Binder mutations against an actinomycete PET hydrolase/cutinase-like protein

The target was a PET hydrolase/cutinase-like domain-containing protein from Actinomycetes.

Target sequence: MARKAKNLLVELSRQGPHRVLRGDLALVGMPGLVCTPESGLGLPAVAFGHGWLQPPSRYHGLLRHLASWGVVAAAPATHAGPLGSHRLLAADLQTTLDVCVGVRLGDGAISVDPGKLGLAGHSTGGGSAVLAAAANPKVRAVATLAAAQTRPFATDAARGCSMPGLHLVGGRDVVAPPVANAELIAEAWSGPAQVRTLPKASHLGFTEGRHWSGLLVAGKAESATHKAAKALLTAFFLVHLAGQRDYLPLLETPFKSADITFDNTLEDPVDQSA

Starting minibinder: MSDPTIKVRSSSGNLEYEITIKEVEELISLFKEREKDYPGNKRIKESKEKFEEIYKILEKEKKEMQ

Predicted starting complex, target first:
């Protein structure tokens, strides 16, 4: 089990077998980024919410990675300014999923199965993904990266989320401390929920590209953060959207790089006898 | 004779979209349902209006082909 899960972690941290096409959401008058496998019918799709002041290009490698494993991944670029609306970003996430379902991609060679829809996001975009999922029962899985509270409050919305939820947090995150953010969201989750702590990850360590925290040691920690996020989100969406249960051991195994720090599917076997 | 489509290529990549009248109608219907869930959302309204413009283009082309 542990050796199989470790091998799966390595496998899914590497680019998958599909060539990836890049596009945008200009068709619906919305700035954004789309990454898709070169071909495939009935594919799963994930809409990704960016963080505060973070353009979707800061997540391009993650979106390409999901697409290389057979998942259409798209991110609206709206509401990225300092006064951006979390509620309207949540609505744009829903629009993004609707476009993925409602149009033919890649000259008709690519289609999305409306029964295989997921949401993901970083920081306030993670909270916005929770808002969107609570309002859409067709969403089958939600994953967040350093989720942050929103207006309206993402923890309240999480009570309406019956689908599986995977929440990755950084052990060095002082911007969206997990105790006030992702842990509250996961504790409120109606469906299965797991929190994993990446002990060396900072809040912005989930983003890509150069920024002030990208120094020598931080560069190595960012690579490990990106590898863990890629592998875990890929496994999560392949299992829950595409039914690929061979990756399930990865989701059930704690790693030093991504420890399970909350899981509401685990029963406490201690003294609960009547 | 097949229905006309509009092909749209992304401005920032190599992805192409092909859209039929039926697909446009389906998306307009979905945006109307989403307006019920998110009343007053400007982006949903703007997306719906854009697809309504595309519908008019494709409807005109279909009529001219007949």
């Amino acid at each position: 089990m542990a050796r199989k899960a470790k091998n799966l972690l390595v496998e899914l941290s590497r680019q998958g077998p599909h060539r990836v096409l890049r596009g945008d959401l200009a068709l619906v008058g919305m700035p954004g980024l789309v990454c898709t496998p070169e071909s495939g019918l009935g594919l799963p799709a994930v809409a990704f919410g960016h963080g505060w002041l973070q353009p979707p290009s800061r997540y391009h490698g993650l979106l390409r990675h999901l697409a290389s494993w057979g998942v259409v991944a798209a991110a609206p670029a709206t509401h990225a300014g300092p006064l951006g609306s979390h509620r309207l970003l949540a609505a744009d996430l829903q629009t993004t999923l609707d476009v993925c379902v409602g149009v033919r991609l890649g000259d008709g060679a690519i289609s999305v199965d409306p029964g295989k829809l997921g949401l993901a996001g970083h920081s306030t975009g993670g909270g916005s993904a929770v808002l969107a999922a609570a309002a859409n029962p067709k969403v089958r899985a939600v994953a967040t990266l350093a989720a942050a509270q929103t207006r309206p409050f993402a923890t309240d919305a999480a009570r309406g989320c019956s689908m599986p939820g995977l929440h990755l947090v950084g052990g060095r995150d002082v911007v969206a401390p997990p105790v006030a953010n992702a842990e509250l969201i996961a504790e409120a989750w109606s469906g299965p929920a797991q929190v994993r702590t990446l002990p060396k990850a900072s809040h912005l360590g989930f983003t890509e590209g150069r920024h002030w925290s990208g120094l020598l040691v931080a560069g190595k920690a960012e690579s490990a953060t990106h590898k863990a996020a890629k592998a875990l989100l890929t496994a999560f969406f392949l299992v829950h959207l595409a039914g690929q249960r061979d990756y399930l051991p990865l989701l059930e195994t704690p790693f030093k790089s991504a420890d399970i720090t909350f899981d509401n599917t685990l029963e406490d076997p201690v003294d609960q006898s009547a | 004779m097949s229905d006309p489509t509009i092909k749209v290529r992304s401005s920032s990549g190599n992805l192409e979209y092909e859209i039929t009248i039926k697909e446009v109608e389906e998306l307009i219907s979905l945006f109307k349902e989403r307006e019920k869930d998110y009343p007053g959302n400007k982006r949903i309204k703007e997306s719906k209006e854009k697809f309504e413009e595309i519908y008019k283009i494709l409807e005109k082309e279909k009529k001219e082909m007949q």

All structures and outcomes here were computed rather than measured, with each effect judged by comparing predicted interfaces.

1. The binder mutations N14F and E26L made it far more likely to bind, by the model. The starting design had no reliable placement on the target, whereas this mutant did. In binder helix 1, L26 lay against target V101 and G102, a patch plausibly better suited to leucine than to charged glutamate. Binder F14, in a loop, only grazed target L21 and R22. Neither mutation was tested alone, and both were kept in the reference, the best design so far.

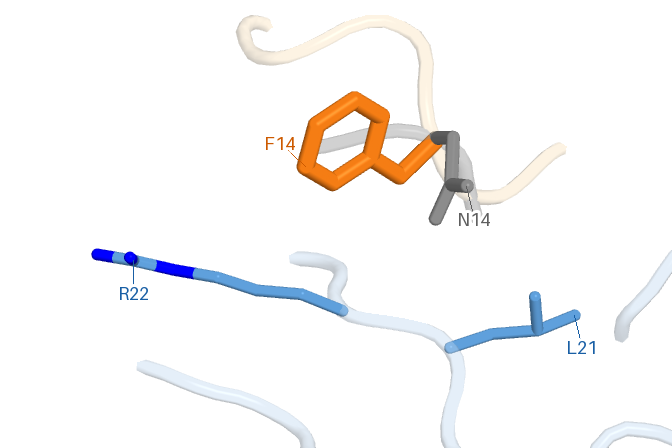
N14F beside target L21 and R22, with the old side chain gray, the new one orange and target residues blue. These views use one predicted model apiece and draw its polar contacts as dashes; the text goes by what most predictions agree on, which may be fewer bonds.

2. With S10N, L15F and S47K, computed binding went down sharply, and the reference stood. Binder L15 had nestled among target L21, R22, G23, T36 and L105, while binder S10 had rested on target G23 and binder S47 had just reached target V28. The mutant could not be placed with confidence. Larger side chains may have crowded the loop's snug fit, although the responsible mutation could not be identified.

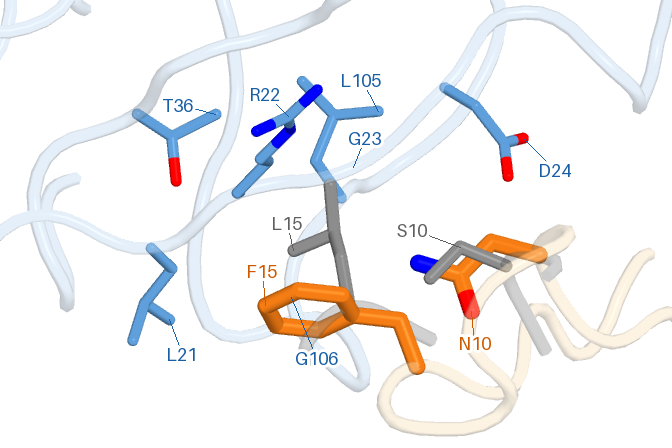
L15F and S10N near target L21, R22, G23, T36 and L105.

3. The L30F and S47G mutant was less likely to bind, by the model, and was dropped. Binder F30 met target D98 and V101 just as leucine had, and binder G47 made no lasting contact. Elsewhere, the losses included binder Y38's hydrogen bond to target Q94 and binder L26's contact with target V101. The ring may have displaced its neighbors, or flexible glycine may have loosened helix 2.

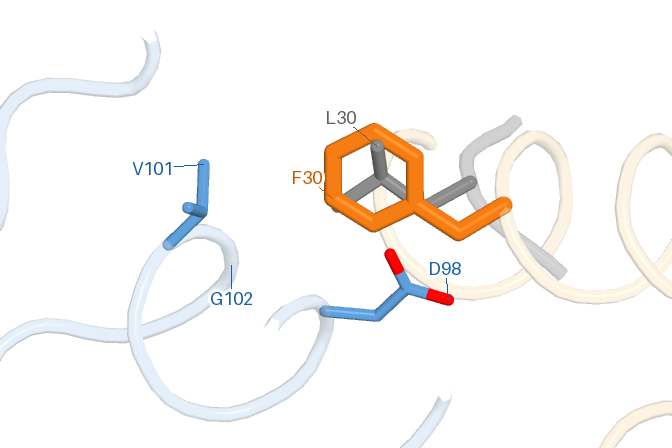
L30F with target D98, V101 and G102.

4. I19L and I44M sent computed binding far down, so neither was kept. In binder strand 2, I19 had pressed against target L27 and V103, but leucine only skimmed the valine. Binder position 44 stayed marginal to the interface. The binder shifted, and its L26 and L30 both left target V101. Leucine and isoleucine are the same size but branch differently, so shape may have mattered on this hydrophobic patch, though I44M could also have contributed.

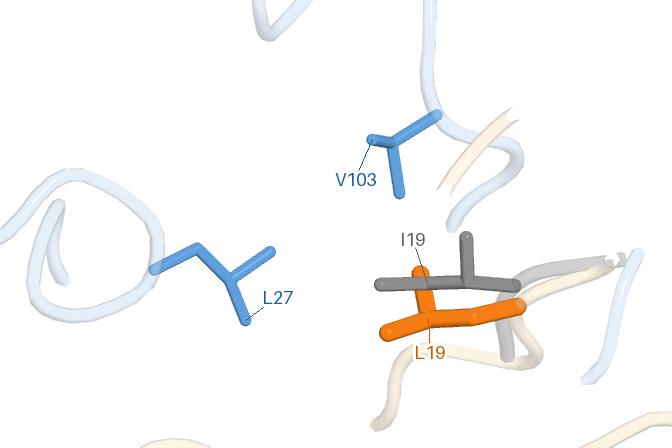
I19L with target L27 and V103.

5. Combining L27M, L30P and R34H left the design much less likely to bind, by the model, and the reference was retained. No dependable complex emerged. Binder L27 had contacted target G102, binder L30 had covered target D98 and V101, and binder R34 had formed a salt bridge with target D98. Proline probably disturbed helix 1, which carried all three positions, and the shorter, mostly neutral histidine would be a poor substitute in a salt bridge.

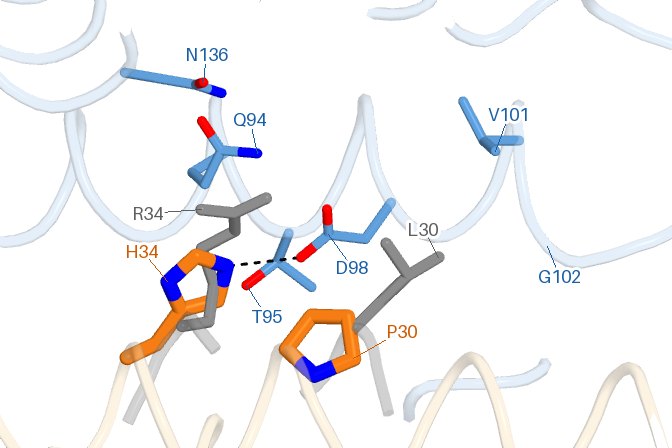
R34H and L30P near target Q94, T95, D98, V101 and G102.

6. Computed binding went up with E23S, F31L and S47A, and this mutant became the reference. Binder E23 had stretched along target G102, V103 and R104, hydrogen bonding to the backbone of the last; the shorter serine bonded to the target G102 backbone instead. Binder L31 still met target V28, and binder A47 made only glancing contacts. As the binder shifted, it gave up some packing but gained a salt bridge from its K7 to target D107, a backbone hydrogen bond from its E18 to target R104, and contact between its Y17 and target V103. Smaller side chains may have allowed this reseating.

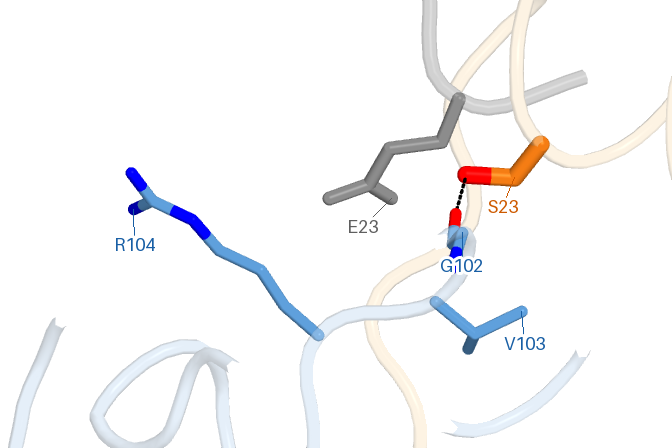
E23S with target G102, V103 and R104.

7. S10R alone drove computed binding steeply down and was rejected. The binder's serine had sat against target G23, whereas arginine lay on target D24. The binder moved, and its neighboring S11 lost its hydrogen bonds to that aspartate. A positive charge beside an acid can look attractive, but this position seemed to need a small residue that let the loop lie close.

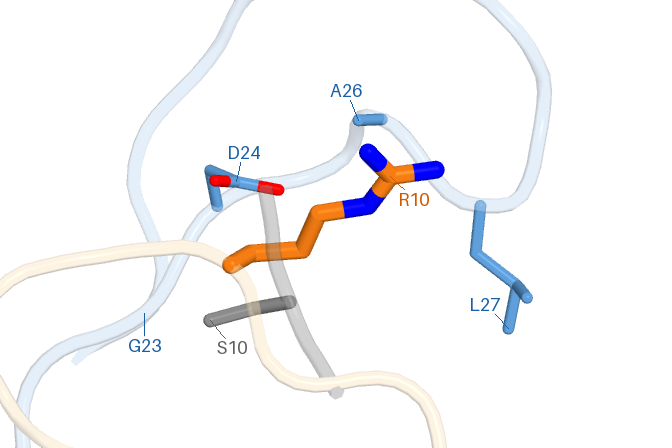
S10R with target G23, D24, A26 and L27.

8. The F51Q mutant was more likely to bind, by the model, and took over as the reference. In binder helix 2, phenylalanine had leaned on target L27, which glutamine scarcely reached. Meanwhile binder S12 gained a hydrogen bond to the target R22 backbone, and binder K7 settled against target D107. Giving up a hydrophobic contact thus helped, perhaps because removing the bulky ring let other parts of the binder fit more closely.

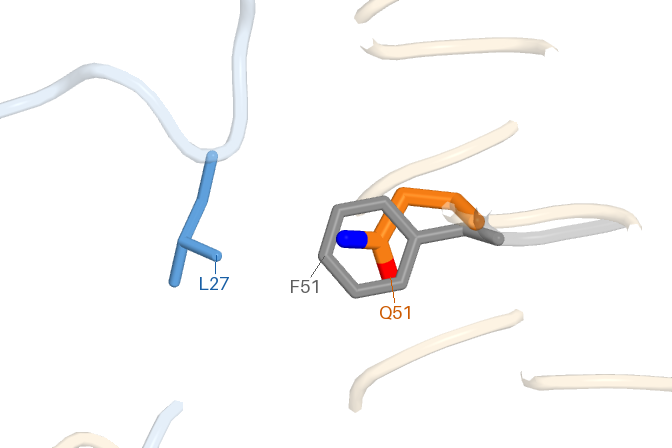
F51Q with target L27.

9. After F14G, L15Q and Q51M, computed binding went down by a wide margin, and the reference held. Binder Q15 made hydrogen bonds to target L21, R22, T36 and G106, binder M51 restored packing against target L27, and binder G14 remained peripheral. However, the binder shifted, and its V8 came off target L27. The new hydrogen bonds may not have repaid the cost of taking a polar side chain out of water, and glycine may have slackened the loop.

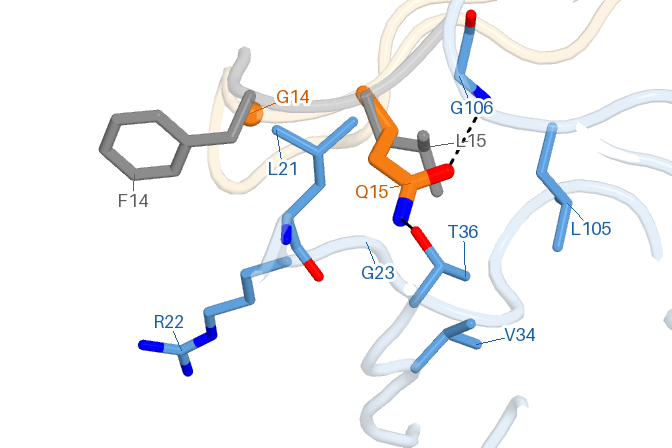
L15Q and F14G near target L21, R22, G23, T36 and G106.

10. L31M left computed binding about level and was not adopted. Methionine rested on target V28 as leucine had, although binder S12 lost its hydrogen bond to the target R22 backbone. Either medium-sized hydrophobic side chain apparently served to cover the valine.

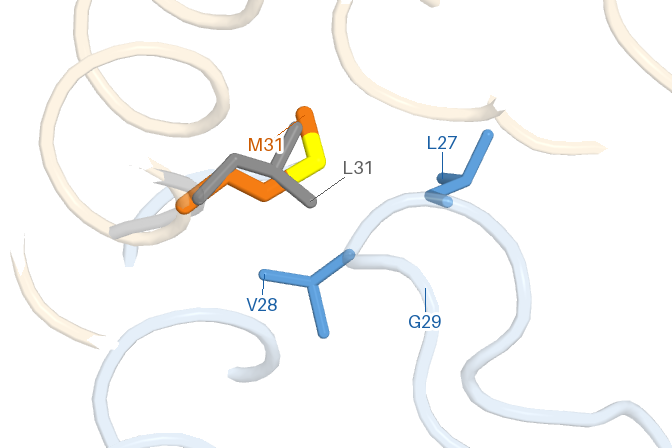
L31M with target L27, V28 and G29.

11. With L27Y and R43Q, the design was far less likely to bind, by the model, and both were discarded. Binder L27 had fitted against target L27 and V103. Tyrosine kept the former, reached target V28 and V99, and hydrogen bonded to the backbone of target G102, with which binder S23 and L26 lost their contacts. Binder Q43 only brushed target G29 and P31, where arginine had packed. The larger ring may have made its contacts at its neighbors' expense, but the two effects were not separated.

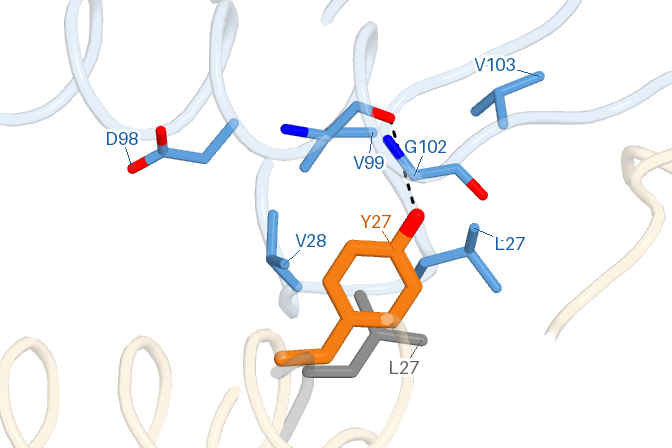
L27Y with target L27, V28, V99, G102 and V103.

12. L27D, L30Y and D37L brought computed binding down heavily, leaving the reference in place. The mutant had no trustworthy bound arrangement. In the reference, binder L30 had contacted target V28 and D98, and binder D37 had contacted target L88. A plausible liability was aspartate at binder position 27, which would have set a charge against the nonpolar target L27 and V103.

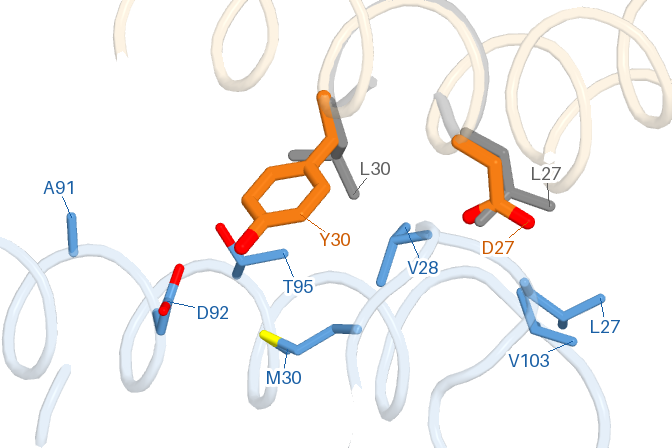
L30Y and L27D overlaid on the reference pose, near target L27, V28, T95 and V103.

13. The S11L and D37K mutant was about as likely to bind as the reference, by the model, and did not replace it. Binder L11 kept the backbone hydrogen bond to target D24 and traded serine's side-chain bond for packing against target D24 and A26. Binder K37 still met target L88 and added target A91. Both positions looked tolerant, with position 37 accepting even a reversed charge.

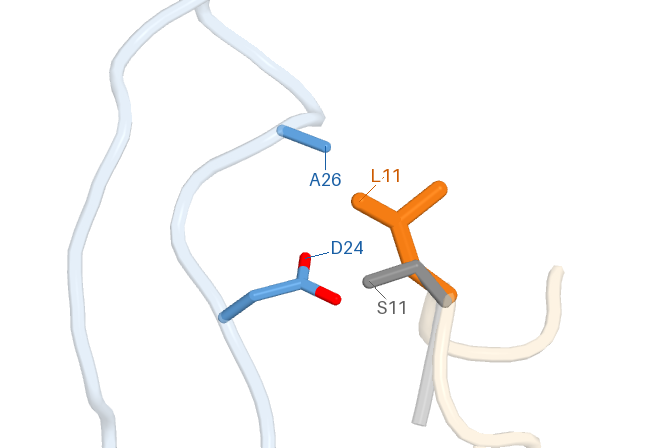
S11L with target D24 and A26.

14. Computed binding went far down with F14I, L27N and R34Q, and none was carried forward. The binder's placement became uncertain. Its F14 had been peripheral, but its R34 had hydrogen bonded to the backbone of target V28 and G29, lain against target M30 and formed a salt bridge with target D92. Glutamine's shorter reach and lack of charge could have broken that network, while binder N27 would have offered a polar group to a hydrophobic patch.

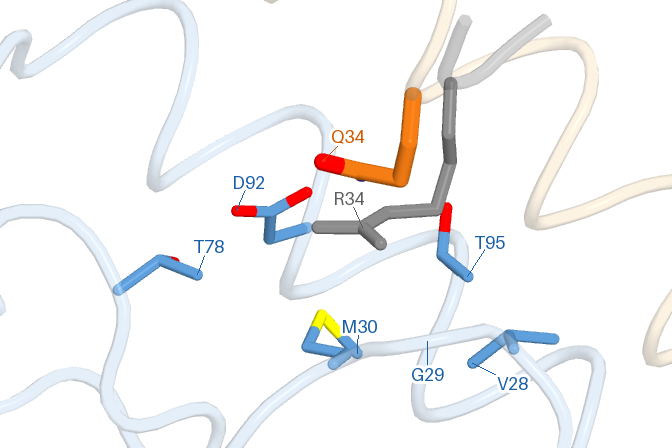
R34Q overlaid on the reference pose, near target V28, G29, M30 and D92.

15. S11Y and E18W made little difference to computed binding, so the reference remained. Binder Y11 lay on target A26, and binder W18 spread over target R104, D107 and G108, removing a negative charge from beside that aspartate. The two positions kept their backbone hydrogen bonds to target D24 and R104, respectively. Their main chains may therefore have mattered more than their side chains.

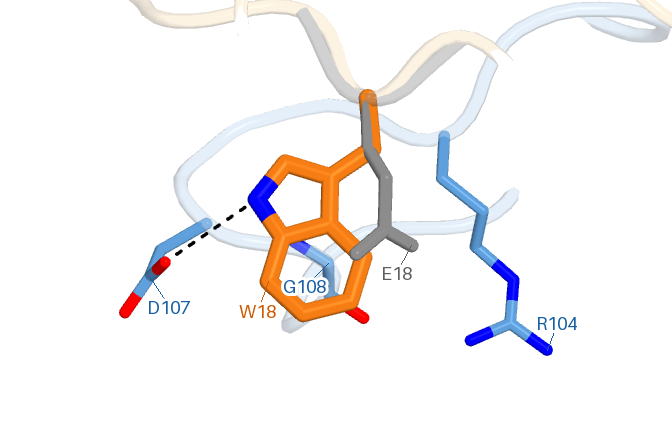
E18W with target R104, D107 and G108.

16. Y17A, S23I and L30W together made the design much less likely to bind, by the model, and were set aside. No convincing complex was predicted. Binder Y17 had covered target L27, V103 and L105 while hydrogen bonding to the target D24 backbone, roles alanine could hardly fill. Isoleucine lacked the hydroxyl of binder S23, which had bonded to target G102, and tryptophan may have been too large beside target V28 and D98. Any of these could have contributed.

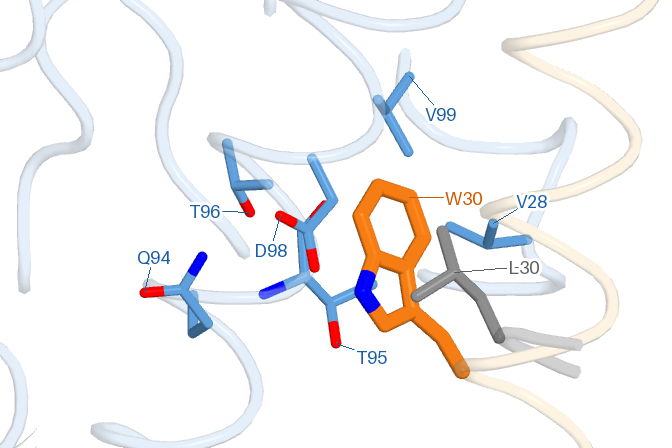
L30W overlaid on the reference pose, near target V28, T95, D98 and V99.

17. R34T and R43I took computed binding a long way down, and the reference was kept. The mutant found no reliable position on the target. Binder R34 had linked the target loop at V28 and G29 to target D92, and binder R43 had lain along target G29 and P31. Short, branched, uncharged replacements probably could not span those distances, and threonine could not supply the salt bridge.

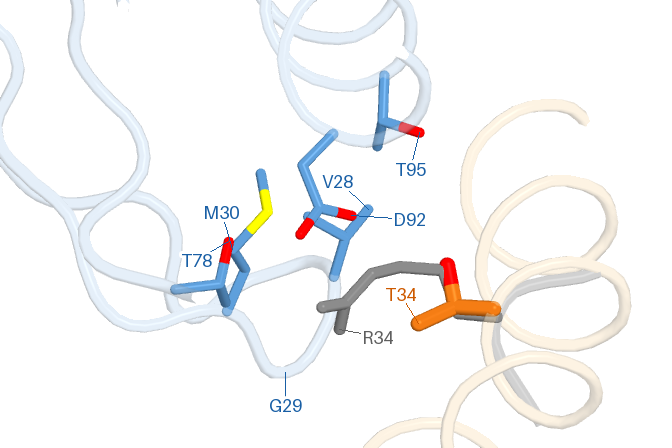
R34T overlaid on the reference pose, near target V28, G29, M30 and D92.

18. S23E, which restored the starting residue, made the design far less likely to bind, by the model, so serine stayed. The hydrogen bond to the target G102 backbone disappeared, and glutamate only grazed target G102, V103 and R104. Binder V8 also left target L27, and new hydrogen bonds from the binder loop to target R22 and D24 did not compensate. This single mutation showed that binder position 23 mattered in this background, probably because serine could donate a short-range hydrogen bond and glutamate could not.

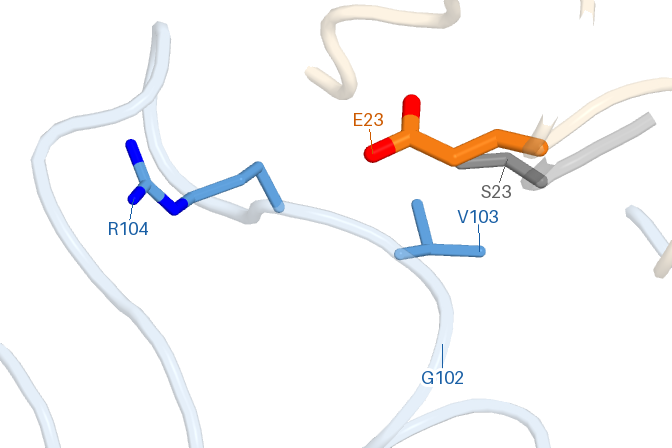
S23E with target G102, V103 and R104.

The best design overall was mutant 8, which carried N14F, E23S, E26L, F31L, S47A and F51Q. It had a confidently predicted interface and was far more likely to bind than the starting design, by the model.

Final sequence: MSDPTIKVRSSSGFLEYEITIKSVELLISLLKEREKDYPGNKRIKEAKEKQEEIYKILEKEKKEMQ

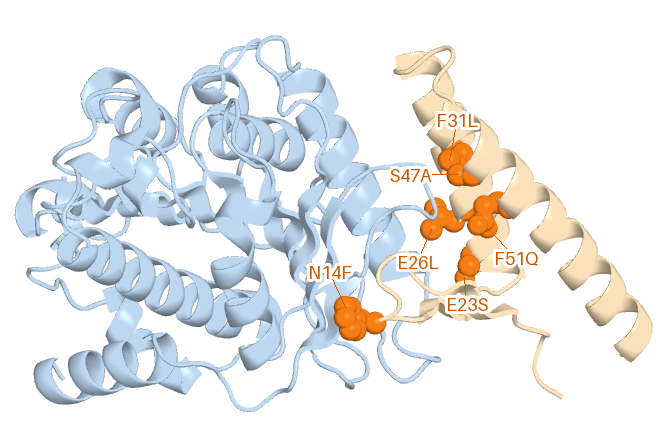
The whole final complex, with the target pale blue, the binder pale orange and side chains that differ from the start as orange spheres.

The predictions favored a binder that covered the target's hydrophobic loop residues with closely fitting side chains. Binder V8, Y17, I19 and L27 gathered around target L27, with binder Y17 and L27 also reaching target V103. Binder L30 and L31 covered target V28, binder L26 met target G102, and binder L15 sat by target L21 and T36. Medium-sized aliphatic residues suited most of these sites, with methionine equally acceptable at binder position 31, while tyrosine at position 17 supplied both packing and a hydrogen bond.

Among the binder's polar residues, the predictions favored a small serine at position 10 against target G23, another at 23 to bond with the target G102 backbone, and glutamine over phenylalanine at 51. Single mutations supported these three preferences. Combined mutations suggested keeping arginine at binder position 34, for target D92 and the nearby loop backbone, and at 43, for target G29 and P31. Binder positions 11 and 18, which bonded through their backbones, tolerated very different side chains, as did 37.

The predictions argued against arginine at binder position 10 and glutamate at 23. Less certainly, since these came with other mutations, they disfavored polar or aromatic replacements at 15 and 27, loss of the ring at 17, leucine at 19, and proline or aromatic residues at 30. Extra contacts at one position were generally a poor trade when they unseated the rest of the modelled interface.